The target was an Hpt domain-containing protein from Cohaesibacter.

Target sequence: MAEADGDVIDLSHLDRQTMGDVSLQVEVLKLFAQQIQGKAEGLDAGRSDLRDFAHSIKGAARGIGALRVARAAEALEQCEGDAAALIEALKQEMRLAVVEVETILAARGAGV

Starting antibody Fv, numbered sequentially along its heavy (H:) and light (L:) chains: VH: EVQLVESGGGLVKPGGSLKLSCAASGFTFSKYSMSWVRQTPEKRLEWVAMIMAPKDKGYYPDSVKGRFTISRDNAKNTLYLQMSSLRSEDTAMYYCARSDIEYYFDYWGQGTLVTVSS VL: DIQMTQSPASQSASLGESVTITCLASQTIDIELAWYQQKPGKSPQLLIYAANDLADGVPSRFSGSGSGTKFSFKISSLQAEDFVSYYCQQYYDTPYTFGGGTKLEIK

Predicted complex (target, then binder):
């Protein structure tokens, strides 16, 4: 499999965005995981708003440091042809991001 | 429609104090980070304070740290900037600006002018 | 602090031409760079974020590029309303800093 471009969650990015506030990091990671799971369930080629939907995923992911998700969402947003492979790639990155968020939260004693 | 309206600017002597307000409407105020950005007479833009959602902790550059305090009242949809120990170099147009978790400013108010002169 | 060096400070051009404005960061800011337009007597308005993403409602004649330390902002086919001031801003780390601005003037 081709090498992934960086960590699933860029923790140094997250630290900068949250000013090193660990309790804030926990809150935003929880909100992100919930948001991404919901968006993954709604992601399909039949959406009339697929470009805007991909754009919203990109924004949420960039904010938290899920930069692999953001890149996959951007590729889908810019797609002008058959999007099926890009949708599957994005879904895979979203699944990996949720798992990584859960791992980080568990390591910090913040799993629910 | 997102609106940000600043008020409270005016003329003040060096060493004085002033409190700015920014009334917000058209969005869920408590979910956004808010900043004050000033523009000097030389047209330089300078970020001077940020308060994150949902925490009420303020962040400042060294140029104003200890002299300026950002705060918010989410029930009133209002952002504040308490300025003290004002200096002539604090003379600027002060803008209220909105961001989310990435700190570029997607909406700005019209500004309120602060003049610090002896 | 991350220093943003914006050039040129002023630029003359004619309607229909293209111009490019550059911002240099004193250290990497990845792609966390925004561009703003400011008309006289008005507050800044966001044009571009993430180095190359256009904000909603921004005409496609505006574009941005770059990553790391060097960033470019381009206006193609200049319109009369484009002859105003432009600023870059890094949002990679505090304190968030702006370039010195570029005033675009009609020839």
């Amino acid at each position: 499999m081709a090498e992934a471009d960086g960590d699933v969650i860029d923790l140094s990015h997250l630290d900068r965005q949250t000013m090193g506030d660990v309790s804030l990091q926990v809150e935003v990671l929880k909100l992100f995981a919930q948001q991404i799971q919901g968006k993954a369930e709604g992601l399909d080629a039949g959406r009339s708003d697929l470009r805007d939907f991909a754009h919203s995923i990109k924004g949420a992911a960039r904010g938290i440091g899920a930069l692999r998700v953001a890149r996959a969402a951007e590729a889908l947003e810019q797609c002008e042809g058959d999007a099926a492979a890009l949708i599957e790639a994005l879904k895979q990155e979203m699944r990996l991001a949720v798992v990584e968020v859960e791992t980080i939260l568990a390591a910090r004693g913040a799993g629910v | 429609e997102v609106q940000l309206v600043e008020s409270g600017g005016g003329l003040v002597k060096p060493g004085g104090s002033l409190k700015l307000s920014c009334a917000a409407s058209g969005f869920t105020f408590s979910k956004y980070s808010m900043s004050w950005v000033r523009q000097t007479p030389e047209k330089r833009l300078e970020w001077v304070a940020m308060i994150m959602a949902p925490k009420d902790k303020g962040y400042y550059p060294d140029s104003v740290k200890g002299r300026f305090t950002i705060s918010r009242d989410n029930a009133k949809n209002t952002l504040y900037l308490q300025m003290s120990s004002l200096r002539s170099e604090d003379t600027a147009m002060y803008y209220c600006a909105r961001s989310d978790i990435e700190y570029y400013f997607d909406y700005w108010g019209q500004g309120t002018l602060v003049t610090v002169s002896s | 602090d991350i220093q943003m060096t914006q050039s040129p400070a002023s630029q003359s051009a004619s309607l229909g031409e293209s111009v490019t404005i550059t911002c240099l960061a004193s250290q990497t800011i990845d792609i966390e760079l925004a561009w703003y337009q400011q008309k006289p007597g008005k507050s800044p308005q966001l044009l571009i974020y993430a180095a190359n993403d256009l904000a909603d409602g921004v005409p496609s004649r505006f574009s941005g590029s770059g990553s790391g330390t060097k960033f470019s902002f381009k206006i193609s086919s200049l319109q009369a309303e484009d002859f105003v001031s432009y600023y870059c801003q890094q949002y990679y780390d505090t304190p968030y800093t702006f370039g010195g601005g570029t005033k675009l003037e009609i020839k």

All structures and changes in binding described here were predicted, not measured.

The first trial combined H:Pro54Leu with L:Thr94Ser and was predicted to bind more tightly than the starting design. In CDR-H2, proline had rested against the target's Leu24; leucine also reached Leu31, plausibly covering more hydrophobic surface, although H:Ile101 lost contact with target Val28. Serine in CDR-L3 touched target Met19, as threonine had. Both replacements were carried into the reference, the best design so far.

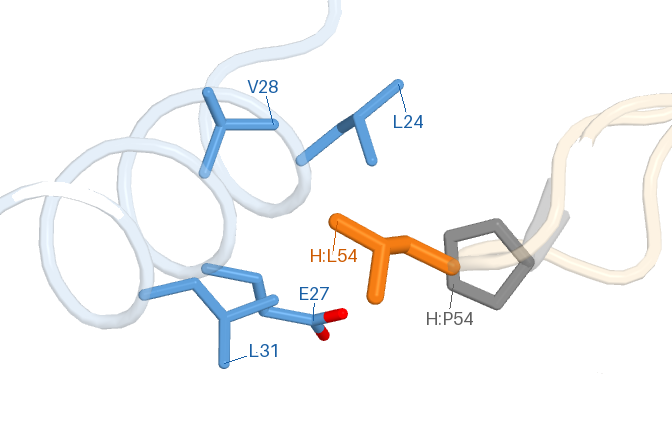
H:Pro54Leu beside target Leu24 and Leu31, with the old side chain gray, the new one orange and target residues blue. Each close-up shows one of several predicted models, with close polar atoms joined by dashes; the text counts only contacts that most of the models share.

In the second trial, H:Ser33Asn and H:Met52Phe left predicted binding essentially unchanged. Neither residue at H:33, in CDR-H1, made a lasting target contact. Phenylalanine in CDR-H2 kept methionine's contacts with target Met19 and Leu24 but lost Thr18. Nearby, H:Trp47 met target Met19 and H:Tyr59 gained a hydrogen bond to target Asp21, perhaps an even trade. The reference stayed as it was.

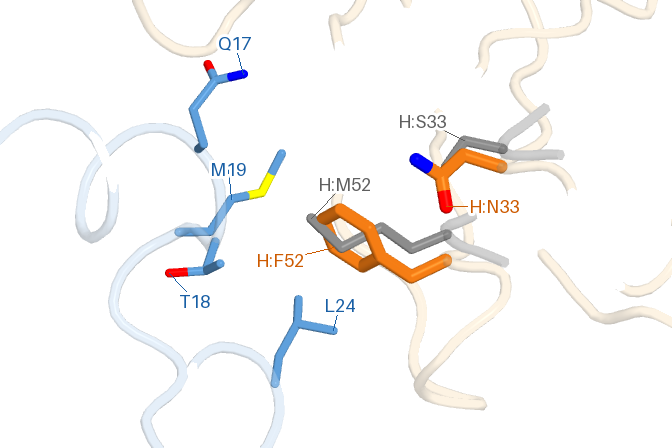
H:Met52Phe and H:Ser33Asn with target Thr18, Met19 and Leu24.

H:Glu102Ser and L:Ile31Gln, the third trial, were predicted to weaken binding. The CDR-H3 glutamate had lain against target Arg62 and Gly63, which the shorter serine only grazed. In CDR-L1, glutamine lost isoleucine's faint touch on the same arginine. Lost reach and negative charge near that arginine may have outweighed new packing by H:Ile101, and the pair was dropped.

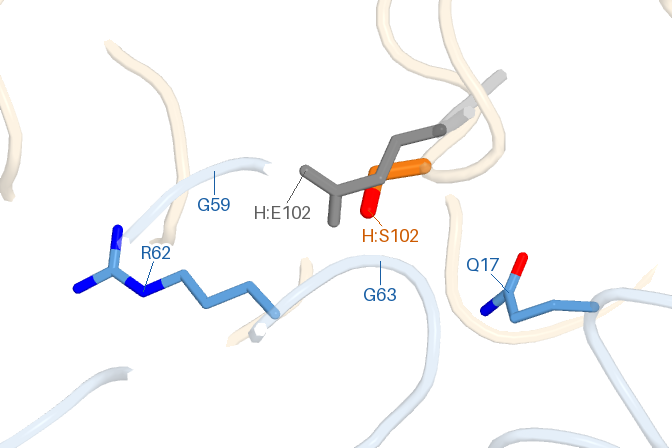
H:Glu102Ser near target Gly59, Arg62 and Gly63.

With H:Tyr59Lys and H:Tyr103Phe in the fourth trial, predicted binding was sharply reduced. Lysine in CDR-H2 still touched target Met19, but offered a charged, flexible chain in place of a ring, and L:Ser94 lost its contact there. Phenylalanine in CDR-H3 stayed against target Gln17 without tyrosine's hydrogen bond to its backbone. Either replacement could have been responsible, and neither was kept.

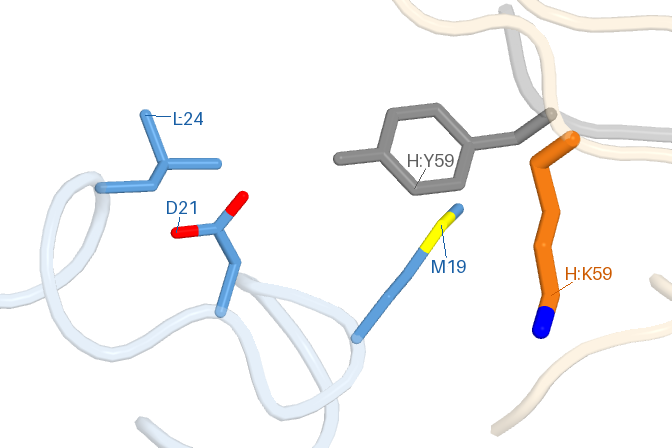
H:Tyr59Lys with target Met19, Asp21 and Leu24.

The fifth trial introduced H:Met52Asn, H:Tyr59Met and L:Tyr92Glu, and was predicted to bind far more weakly. Previously, the heavy-chain pair had both packed against target Met19, while the CDR-L3 tyrosine had lain along target Arg16 and hydrogen-bonded to it. The variant could not be placed reliably on the target, so its contacts were unknown, and it was discarded.

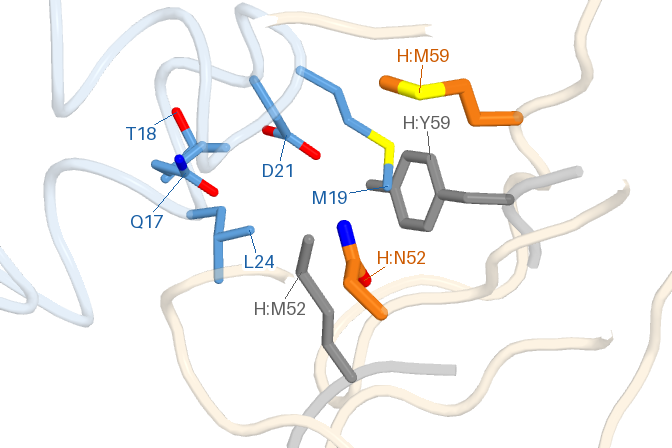
H:Met52Asn and H:Tyr59Met with target Thr18, Met19 and Leu24.

The sixth trial, H:Met52Phe with H:Ser99Val and H:Ile101Val, was predicted to strengthen binding. This time phenylalanine retained target Thr18 along with Met19 and Leu24, and the extra contacts of H:Trp47 and H:Tyr59 from the second trial reappeared. In CDR-H3, H:99 made no persistent contact before or after. The smaller valine at H:101 sat against target Ala60 instead of Gly63, and H:Glu102 reached target Gly59, while H:101 and H:Tyr103 lost their hydrogen bonds to target Gln17. A snugger fit against small helix residues may have compensated, though no replacement could be credited alone. All three entered the reference.

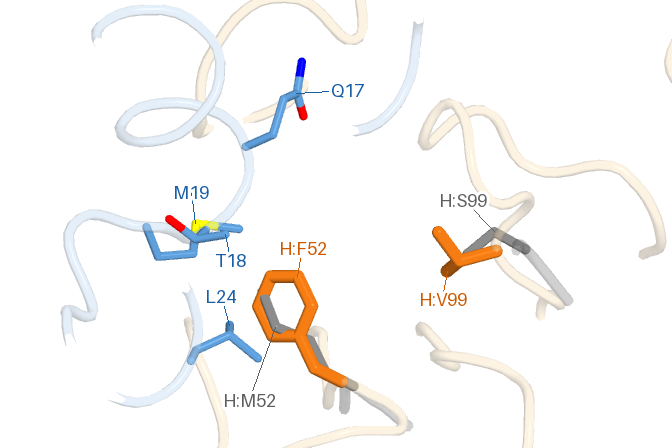
H:Met52Phe and H:Ser99Val with target Gln17, Thr18, Met19 and Leu24.

In the seventh trial, L:Ser94Val and L:Tyr96Ile were predicted to diminish binding greatly. Valine preserved serine's contact with target Met19. The CDR-L3 tyrosine, however, had both touched Met19 and hydrogen-bonded to target Gln17, and isoleucine, with neither ring nor hydroxyl, did neither job. H:Glu102 also lost a salt bridge to target Arg62. These losses probably explained the decline, and the reference stood.

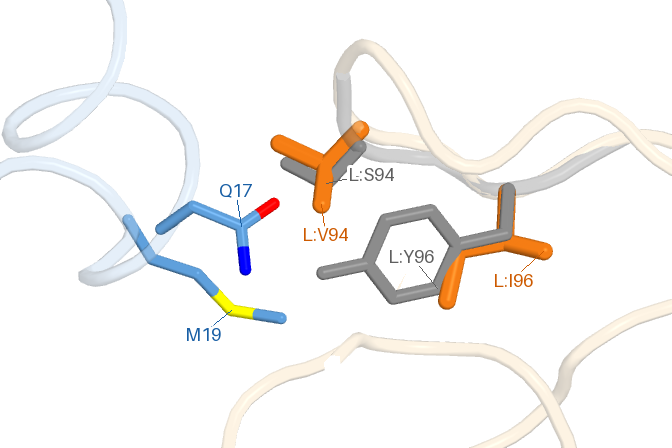
L:Ser94Val and L:Tyr96Ile beside target Gln17 and Met19.

The eighth trial brought together H:Leu54Pro, H:Tyr103Gly and L:Asp53Glu, and predicted binding was about the same. Proline touched target Leu24 in place of Val28, and glutamate in CDR-L2 kept aspartate's salt bridges to target Lys58 and Arg62. Glycine gave up tyrosine's packing against target Gln17 and Gly63, and light-chain hydrogen bonds to Gln17 disappeared too. The contacts did not explain why this cost so little. Nothing was carried forward.

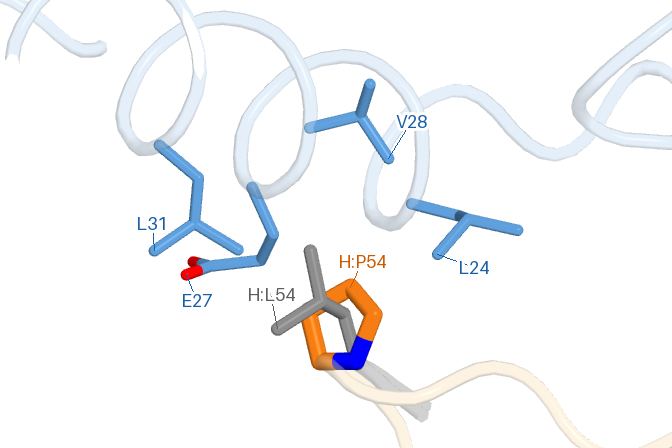
H:Leu54Pro among target Leu24, Glu27, Val28 and Leu31.

Carrying H:Lys57Arg, H:Tyr103Phe and L:Asp93Glu, the ninth trial was predicted to bind more weakly. Arginine in CDR-H2 turned a glancing contact with target Asp21 into a salt bridge, and glutamate in CDR-L3 lay against target Arg16 as aspartate had. Phenylalanine held target Gln17 but lost Gly63. Salt bridges often add little when water competes for the charges, so this one may not have offset the missing hydroxyl. The set was dropped.

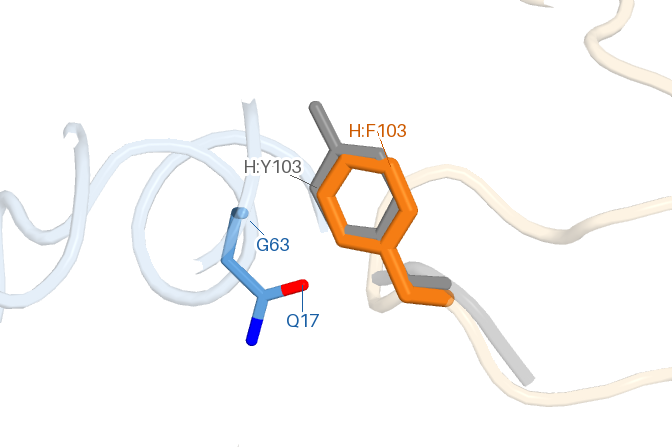
H:Tyr103Phe with target Gln17 and Gly63.

H:Phe52Trp, H:Tyr103Ser and L:Tyr49Gln reduced predicted binding in the tenth trial. The larger tryptophan added a contact with target Gln17, while serine traded tyrosine's packing for a hydrogen bond to that residue. In the light-chain framework, glutamine only brushed target His55, to which tyrosine had hydrogen-bonded. H:Glu102 also lost its salt bridge to target Arg62. The losses apparently dominated, and the reference remained.

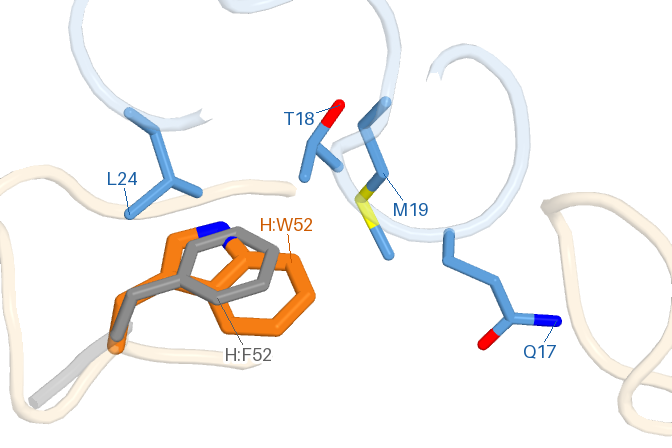
H:Phe52Trp near target Gln17, Thr18, Met19 and Leu24.

The eleventh trial restored two starting residues through H:Phe52Met and H:Leu54Pro, and was predicted to weaken binding. Methionine missed target Thr18, proline missed target Val28, and H:Trp47 came away from target Met19. This suggested that phenylalanine and leucine together filled the largely hydrophobic patch better, and both stayed.

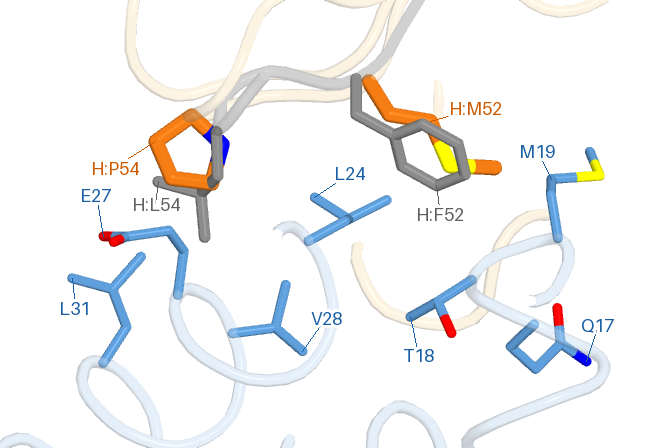
H:Phe52Met and H:Leu54Pro with target Thr18, Met19, Leu24, Val28 and Leu31.

In the twelfth trial, H:Ser33Asn and L:Asp53Glu were predicted to boost binding. The contacts gave no clear reason: H:33 still had no stable partner on the target, and glutamate bridged target Lys58 and Arg62 just as aspartate had, while approaching the like-charged Glu74. Its extra length may have eased the salt-bridge geometry, or asparagine may have supported the neighboring loops. Each had earlier appeared in a neutral combination, and together they now joined the reference.

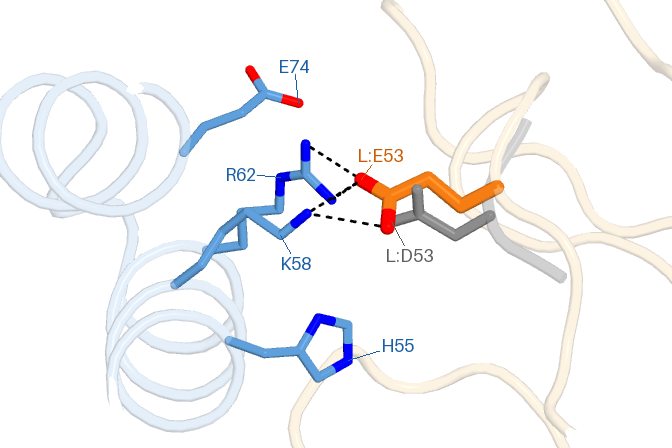
L:Asp53Glu beside target Lys58, Arg62 and Glu74.

The thirteenth trial paired H:Phe52Trp with H:Leu54Tyr, and predicted binding was reduced. Tryptophan reached target Gln17 and Val28 but left Met19; tyrosine kept target Val28 and Leu31 but left Glu27. H:Val101 also lost target Ala60. Two bulkier side chains so close together may have shifted the fit, and neither was retained.

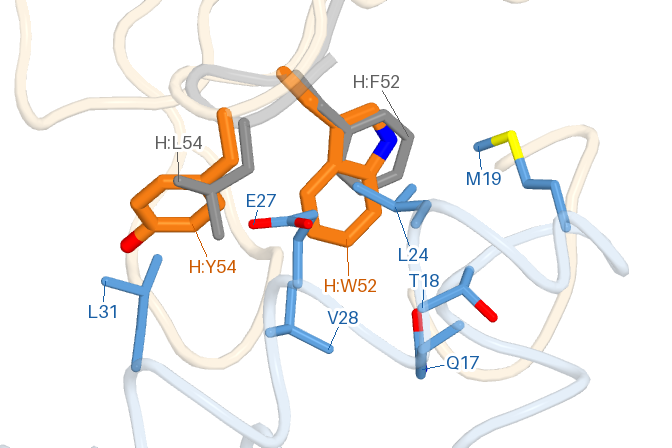
H:Phe52Trp and H:Leu54Tyr with target Gln17, Met19, Glu27, Val28 and Leu31.

H:Tyr59Phe and L:Glu53Leu, in the fourteenth trial, were predicted to diminish binding. Phenylalanine still covered target Met19 but had no hydroxyl to bond with Asp21. Uncharged leucine merely skimmed target Lys58 and Arg62, where glutamate had formed salt bridges. Both replacements took polar partners away from charged target residues, a likely source of the loss, and both were set aside.

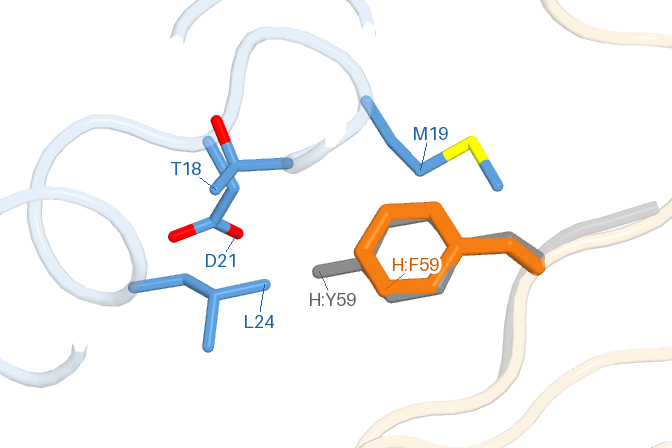
H:Tyr59Phe near target Met19 and Asp21.

The fifteenth trial, H:Leu54Pro with L:Tyr96Phe, was predicted to bind more weakly. Proline again lacked leucine's contact with target Val28, and neighboring H:Phe52 lost target Thr18. Phenylalanine at L:96 kept the packing against target Met19 but not the hydrogen bond to Gln17. As in the seventh trial, that hydroxyl seemed useful, although it was never tested alone. The reference was retained.

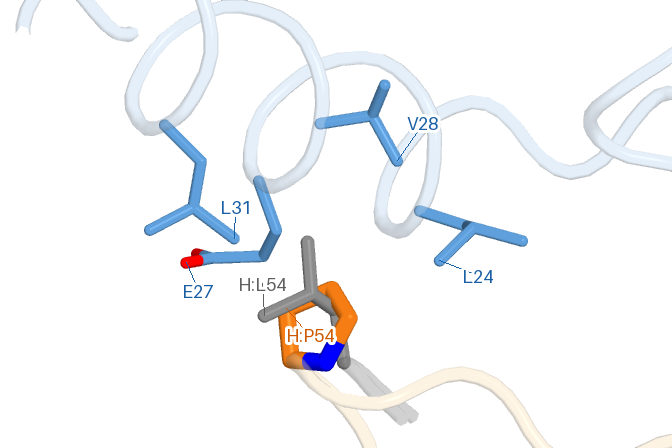
H:Leu54Pro with target Leu24, Glu27, Val28 and Leu31.

In the sixteenth trial, H:Lys55Tyr and H:Tyr103Asp were predicted to weaken binding severely. The CDR-H2 lysine had formed a salt bridge with target Asp21 and a hydrogen bond with Ser23; tyrosine offered only packing. Aspartate at H:103 scarcely reached target Gln17 and left Gly63, while H:Val101 and H:Glu102 lost target Ala60 and Gly59, respectively. Two loops appeared to have loosened at once, and the pair was rejected.

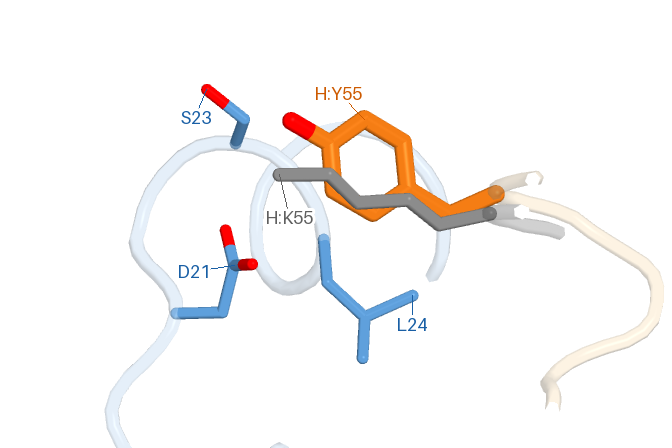
H:Lys55Tyr beside target Asp21, Ser23 and Leu24.

The best design overall came from the twelfth trial and was predicted to bind far more tightly than the start, with a confidently modelled interface. It carried H:Ser33Asn, H:Met52Phe, H:Pro54Leu, H:Ser99Val, H:Ile101Val, L:Asp53Glu and L:Thr94Ser.

Final sequence: VH: EVQLVESGGGLVKPGGSLKLSCAASGFTFSKYNMSWVRQTPEKRLEWVAMIFALKDKGYYPDSVKGRFTISRDNAKNTLYLQMSSLRSEDTAMYYCARVDVEYYFDYWGQGTLVTVSS VL: DIQMTQSPASQSASLGESVTITCLASQTIDIELAWYQQKPGKSPQLLIYAANELADGVPSRFSGSGSGTKFSFKISSLQAEDFVSYYCQQYYDSPYTFGGGTKLEIK

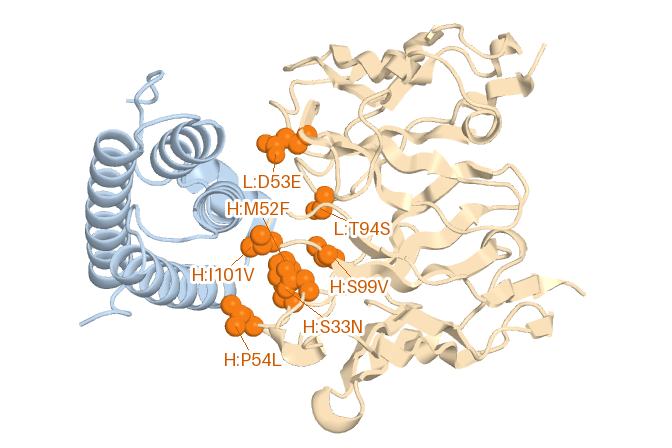
The final complex, with the target pale blue, the binder pale orange and side chains that differ from the start as orange spheres.

Because replacements always came in groups, the preferences at single positions remained inferences. The predictions favored hydrophobic cover for the target's Met19, Leu24, Val28 and Leu31, from phenylalanine at H:52 and leucine at H:54, with H:Trp47 and L:Ser94 alongside. A compact valine at H:101 suited target Gly59 and Ala60. Tyrosines were favored at H:59, L:49, L:92 and L:96, where they hydrogen-bonded to target Asp21, His55, Arg16 and Gln17, respectively. So were complementary charges: lysine at H:55 for target Asp21, and glutamates at H:102 and L:53 for the basic patch of target Lys58 and Arg62.

The predictions disfavored combinations that removed those charges or hydroxyls, put tryptophan or asparagine at H:52, or put tyrosine at H:54. Proline at H:54 and the loss of tyrosine at H:103 were tolerated in one combination but otherwise accompanied weaker predicted binding, which left leucine and tyrosine as the safer choices there.